# Reshaping a minibinder for a CheW-like domain

The target was a CheW-like domain-containing protein from Xanthomonadales.

Target sequence: MEFHDAVLLGVSLDTVERAAEIRLAYYPSSQSRERVLGILCFRGVARLNQITDLDALQQHAGPGNISQFVTGEQPGVSHLYLVRGLIEIVANAVAFHAVPDSWQQPLRSLDVT

Starting binder: MKISLNYKKLEIDLDYVKGSIIIDDVYFPFKVDGDDPDIKYELQLNVEIDDEGGVSKNIQFIKIKDKKSN

Computed backbone of the complex, before any changes:
Amino acid sequence: MEFHDAVLLGVSLDTVERAAEIRLAYYPSSQSRERVLGILCFRGVARLNQITDLDALQQHAGPGNISQFVTGEQPGVSHLYLVRGLIEIVANAVAFHAVPDSWQQPLRSLDVT
Amino acid sequence: MKISLNYKKLEIDLDYVKGSIIIDDVYFPFKVDGDDPDIKYELQLNVEIDDEGGVSKNIQFIKIKDKKSN
Repeated sequence: MEFHDAVLLGVSLDTVERAAEIRLAYYPSSQSRERVLGILCFRGVARLNQITDLDALQQHAGPGNISQFVTGEQPGVSHLYLVRGLIEIVANAVAFHAVPDSWQQPLRSLDVT
Repeated sequence: MKISLNYKKLEIDLDYVKGSIIIDDVYFPFKVDGDDPDIKYELQLNVEIDDEGGVSKNIQFIKIKDKKSN
């Protein structure tokens, strides 16, 4: 799943449930004029690292502050590349959910096993 | 080795006005009023969760006075 020009809305971590969420707004197609909400869900989280220029995130929220999302190049490792920052999550599983799902958009993407 | 704070949830909210770090439902805004546009903020966050459920957390919220040009 490509999130080029998406906007990072938030990151959450629950250390008891070992769950993390990355909330973002993304263009569902190249012709969309509005972003929609999506959530990257991580389960079995062992590590979360973030180095982020917070001013750059806010300054680029209009045009988009996410460069790309890469997962699976190393087992269990996901990287969210930001305009001026990086989030790394090591987890047993990652899944993407488009929200809202009123059009029954299929879960595209990230293998969940 | 960092000393871990005993909190269970950490959230960074960027879709609210000015942005906040939320720790166990306590909000810490990134910028108070914006009177000094030269102050920049960098977040460094490192969390490790071991197989026994032990949690090591380090969060640094760094204020850096940046120069407009050099």

All structures, and every verdict on whether an edit helped, hurt or preserved binding, were computed rather than measured.

## Around the target's D55 and L9

Step 1 made the binder edits K40E and D66K, and predicted binding stayed put. Position 40, on the binder's fifth strand, still lay against the target's D55, but now brought a negative charge near that residue and target D53. The new loop lysine formed a salt bridge with D53 while approaching the target's positive R84. Attraction and repulsion may have cancelled, and neither edit was kept.

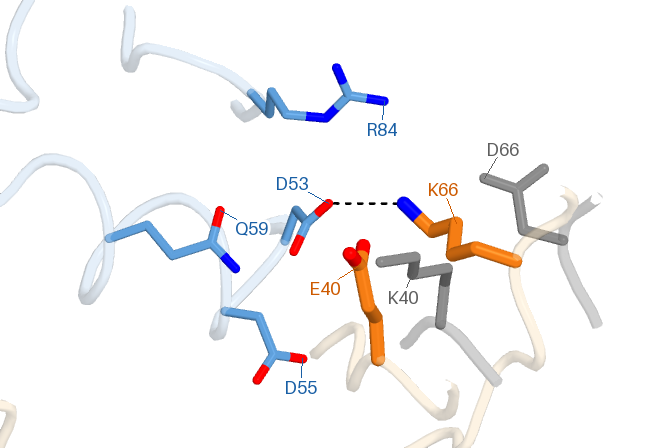
K40E and D66K near target D53, D55 and R84, with old side chains in gray, new ones in orange and target residues in blue. Here and below, any dashes link polar atoms that lie close in one sampled model; the text counts only contacts that most of the models share.

In step 2, Y41H and L45N appeared to compromise predicted binding severely. In the starting design, these fifth-strand residues had rested on the target's L54 and L48, respectively, while making backbone hydrogen bonds across the interface. The variant could not be placed reliably on the target and was dropped. Polar side chains probably suited those leucines poorly, though either edit could have been responsible.

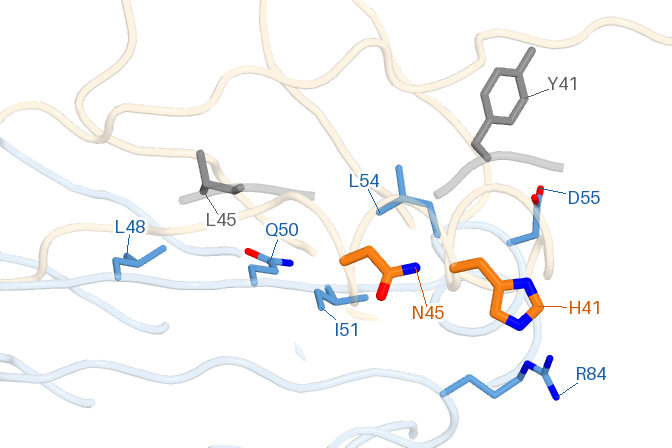
Y41H and L45N laid onto the earlier design's pose, beside target L48, Q50, L54 and D55.

Step 3, D15M with Y41F, was binding-neutral in the model and was not retained. Methionine at binder loop position 15 settled against the target's L9, which aspartate had only grazed. Phenylalanine preserved the tyrosine's contacts with target L54 and D55, suggesting that the hydroxyl group contributed little.

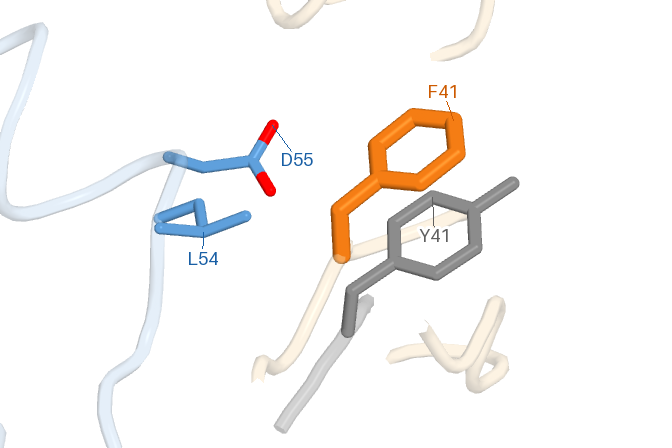
Y41F beside target L54 and D55.

Evaluating D15E and I39V in step 4 suggested essentially unchanged binding, so the starting design stayed. Glutamate reached the target's L9 much as methionine had, while the smaller valine on the fifth strand lost a marginal contact with target D55. Reaching L9 from binder position 15 seemed to offer little, whether the side chain was charged or nonpolar.

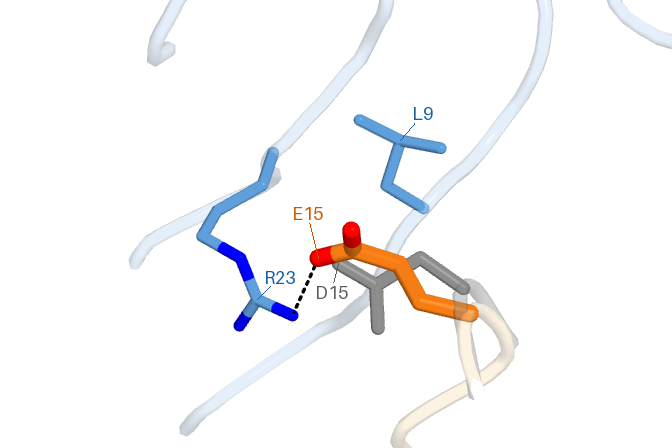
D15E with target L9 and R23.

Under L14K and K40Q, in step 5, the interface was predicted to become stronger, and this became the best design so far. The binder's loop residue L14 had nestled against target L8, L9 and L57 and bonded to L9's backbone, whereas lysine made no lasting contact. Glutamine at position 40 still touched target D55.

The pose also shifted. The binder's M1 took over from its K8 in hydrogen bonding to target T15, and binder K2 met target D14. Putting a charge in a hydrophobic spot may have favored this new alignment, although the two edits were not tested separately.

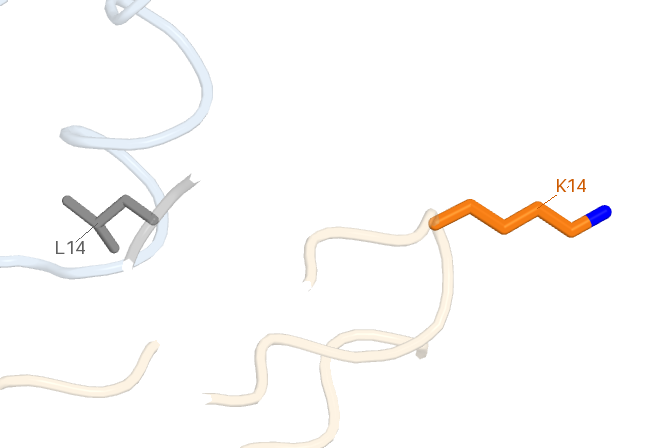
L14K, with the old binder laid onto the new pose.

## Along the target strand from A46 to T52

Step 6 brought N46S and D50S: no real change in predicted binding, and neither was carried forward. On the binder's fifth strand, serine replaced asparagine as a hydrogen bond partner for target N49. Position 50 bonded to target R18 through its backbone, which plausibly explained why its side chain could be exchanged.

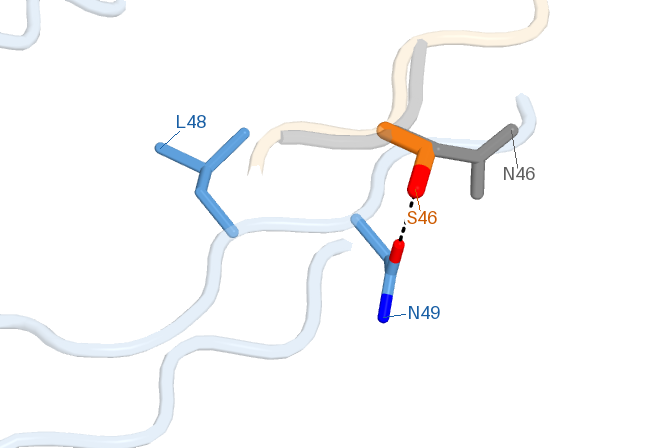
N46S beside target L48 and N49.

With I12P and N46S in step 7, computed binding held about level, and the step 5 design remained in place. Binder position 12, on the second strand, traded contact with target Q58 for G62, and the serine again bonded to target N49. Binder residues 4 to 6 gained hydrogen bonds to target S12 and R23, but the binder's K8 lost its backbone pairing with target L9. These shifts may have offset each other.

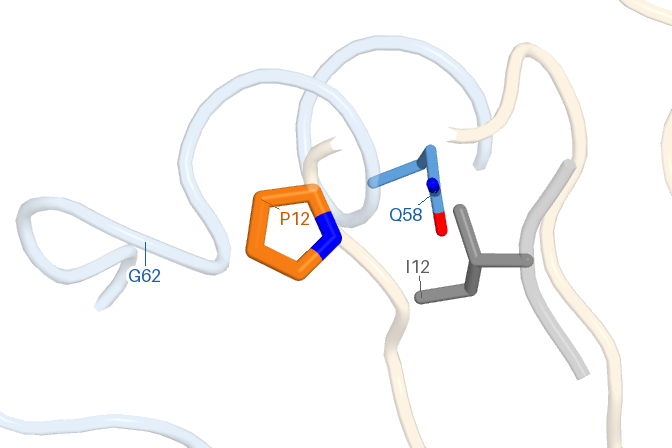
I12P near target Q58 and G62, with the old binder laid onto the new pose.

According to the predictions, step 8's L45Y and D50E appeared to weaken binding, and both were discarded. Tyrosine kept the leucine's contact with target L48 and its backbone bond to Q50, and also pressed against Q50. Binder position 50 still bonded to target R18, while binder Q40 lost touch with target D55. A bulky, partly polar ring may have fitted less comfortably than leucine, but the contacts did not clearly explain the loss.

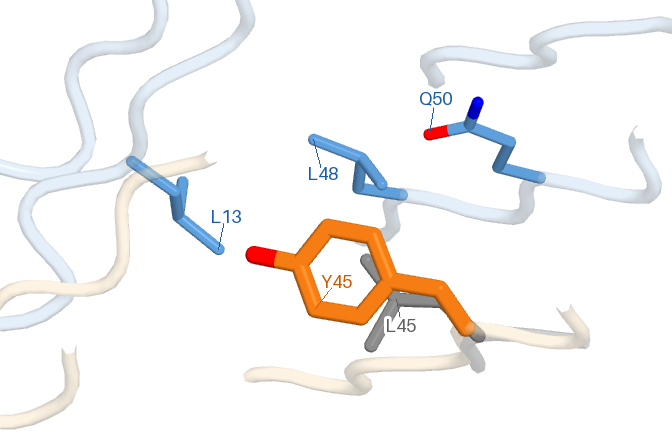
L45Y among target L13, L48 and Q50.

Q40Y with N46E, step 9, was neutral for modelled binding and was set aside. The tyrosine spanned target D53 as well as D55, and other contacts appeared, including binder F30 against target L54. Glutamate, however, gave up the hydrogen bond to target N49. The added contacts brought no net advantage.

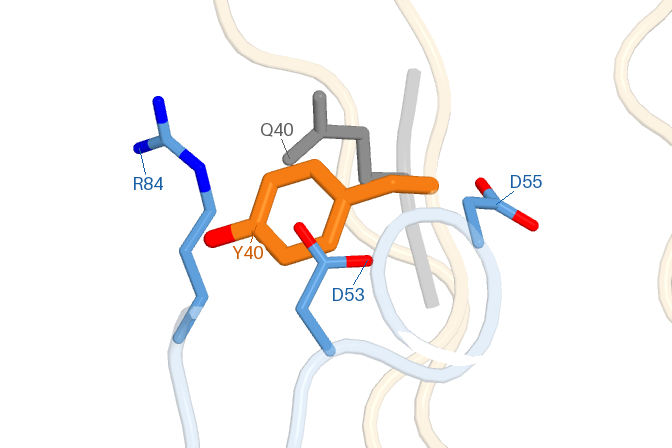
Q40Y near target D53, D55 and R84.

The calculation for step 10, Q44I and D50H, pointed to much the same binding, so neither stayed. Isoleucine on the fifth strand made fuller contact with target I51, and histidine preserved the backbone bond to target R18. Meanwhile, the salt bridge between binder E48 and target R47 disappeared, perhaps cancelling any benefit from the hydrophobic contact.

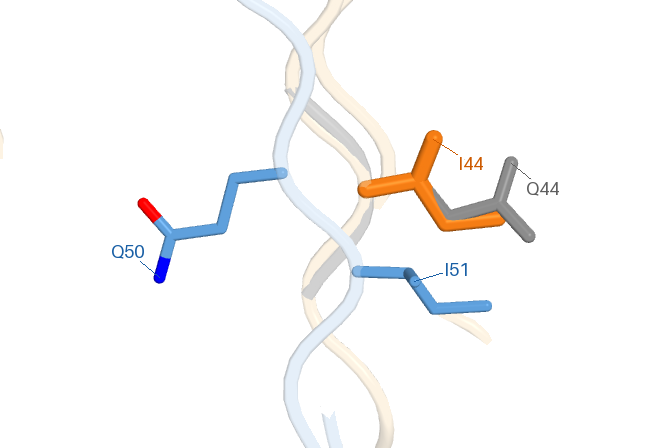
Q44I beside target Q50 and I51.

Under step 11's V47D and I49W, the interface was expected to become far weaker, and the pair was rejected. Binder V47 had leaned on target L13, and binder I49 on target T15, R18 and A46, with both also pairing with the target's backbone. No dependable bound arrangement emerged for the variant. Burying a charge or crowding in a large ring could each have disrupted this end of the fifth strand.

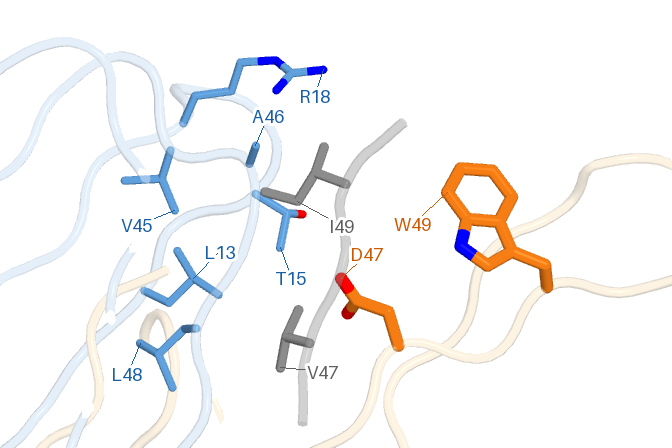
V47D and I49W laid onto the earlier design's pose, near target L13, T15, R18, A46 and L48.

## The target's L9 strand, R23 and the I51 region

Step 12 introduced D8 in place of lysine and F42 in place of glutamate, or K8D and E42F: a better predicted binder, and the new best design so far. The loop aspartate kept the backbone bond to target L9, rested against that residue and formed a salt bridge with target R23, which lysine could not do. On the fifth strand, phenylalanine extended the contact with target I51 across T52 and D53. Both the matched charge and the broader ring surface were plausible contributors.

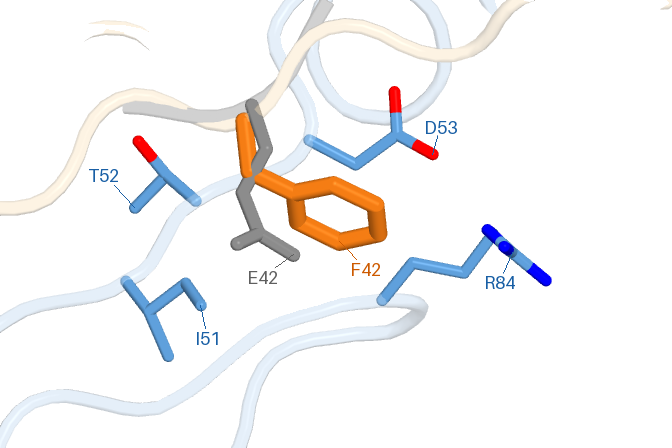
E42F beside target I51, T52 and D53.

With G34L and K57L in step 13, predicted binding went up sharply, and both edits joined the best design so far. Direct contacts did not explain the size of the gain. The binder's new loop leucine, L34, only brushed target D55, and its sixth-strand position 57 had no persistent target contact before or after.

Elsewhere, binder Y7 gave up a hydrogen bond to target T52 and contact with L54, and settled onto target L9, G10 and V11. One or both leucines may have steadied the binder's own fold, but that was only an inference.

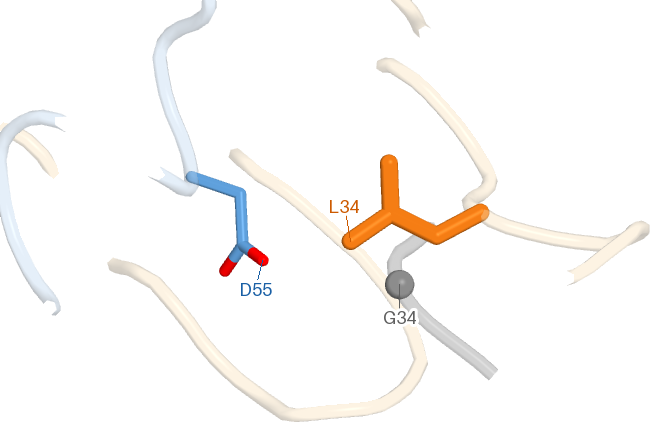
G34L near target D55.

In step 14, Y7K and E48R appeared to impair computed binding and were not kept. The binder's loop tyrosine had touched target L8 through V11, Q50, T52 and L57, and hydrogen bonded to Q50. Lysine retained only the interactions with L9. Arginine at binder position 48 put a positive charge beside target R47, and binder D8 lost its salt bridge to target R23. Lost packing and charge repulsion could both have mattered.

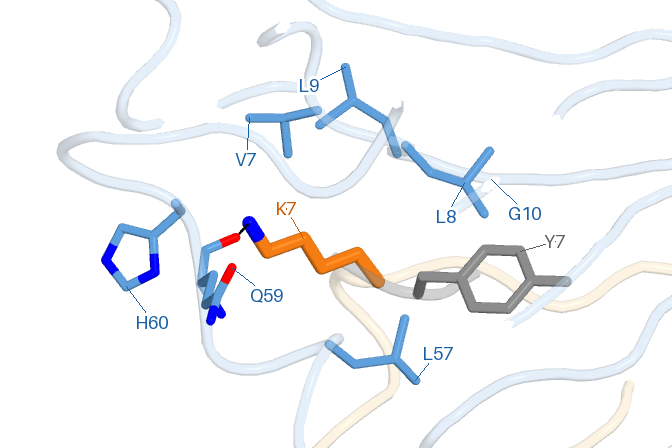
Y7K near target L8, L9, G10 and L57.

Step 15, S4D with Q44E, was a loss for predicted binding, leaving the best design so far unchanged. The aspartate on the binder's first strand gained a hydrogen bond to target S12, while position 44 still only skimmed target Q50 and I51. However, binder Y7 lost contact with target V11, and binder D8 again lost its salt bridge. The extra negative charges may have unsettled contacts worth more than the new bond.

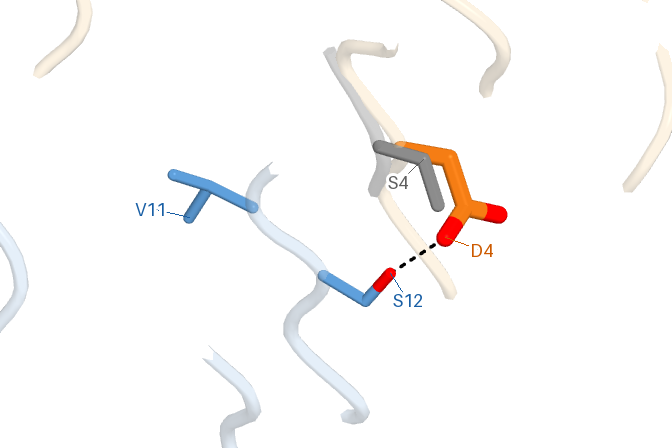
S4D beside target V11 and S12.

Modelling N6W and V17N in step 16 suggested far poorer binding, and the variant was dropped. On the first strand, tryptophan exchanged a hydrogen bond to target R23 for contacts with target L8, G10, V11 and P63, while binder D8 came away from target L9. On the third strand, asparagine lost the valine's contact with target L54. The large ring may have displaced its neighbors, or the missing hydrophobic contact may have been costly.

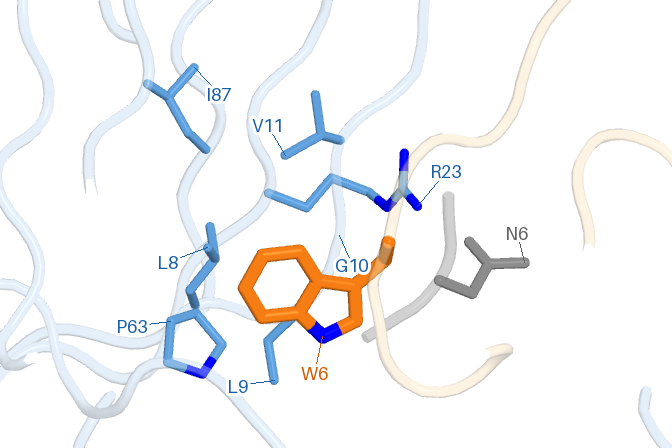
N6W among target L8, G10, V11, R23 and P63.

## What this target wants from a binder

The best design overall came from step 13. It carried K8D, L14K, G34L, K40Q, E42F and K57L, and was predicted to bind far better than the start, with a confidently modelled interface.

Final binder: MKISLNYDKLEIDKDYVKGSIIIDDVYFPFKVDLDDPDIQYFLQLNVEIDDEGGVSLNIQFIKIKDKKSN

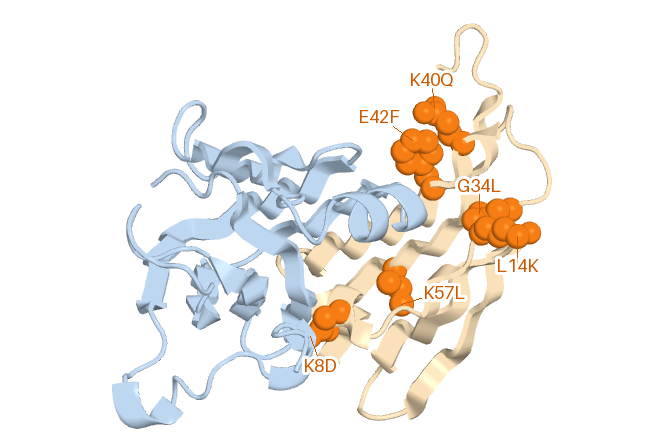
The final complex, with the target in pale blue, the binder in pale orange and side chains that differ from the start as orange spheres.

The predictions favored backbone pairing along two stretches of the target. Binder residues 1, 3, 5, 7 and 8 followed the target from T15 to L9, while binder residues 43, 45, 47 and 49 followed it from T52 to A46.

Because edits came in pairs, individual side-chain preferences remained inferences. The favored binder had aromatic rings at 7 and 42, aliphatic side chains at 17, 43, 45, 47 and 49, and a small hydrogen bonding residue at 6 and an acid at 8 facing target R23. It also had lysine at 14 and leucines at 34 and 57, despite their scant target contact. Binder positions 40, 46 and 50 tolerated several side chains.

The predictions disfavored variants that put polar or charged residues at binder positions 17, 45 or 47, bulky rings at 6, 45 or 49, lysine at 7, acids at both 4 and 44, or a positive charge opposite the target's R47.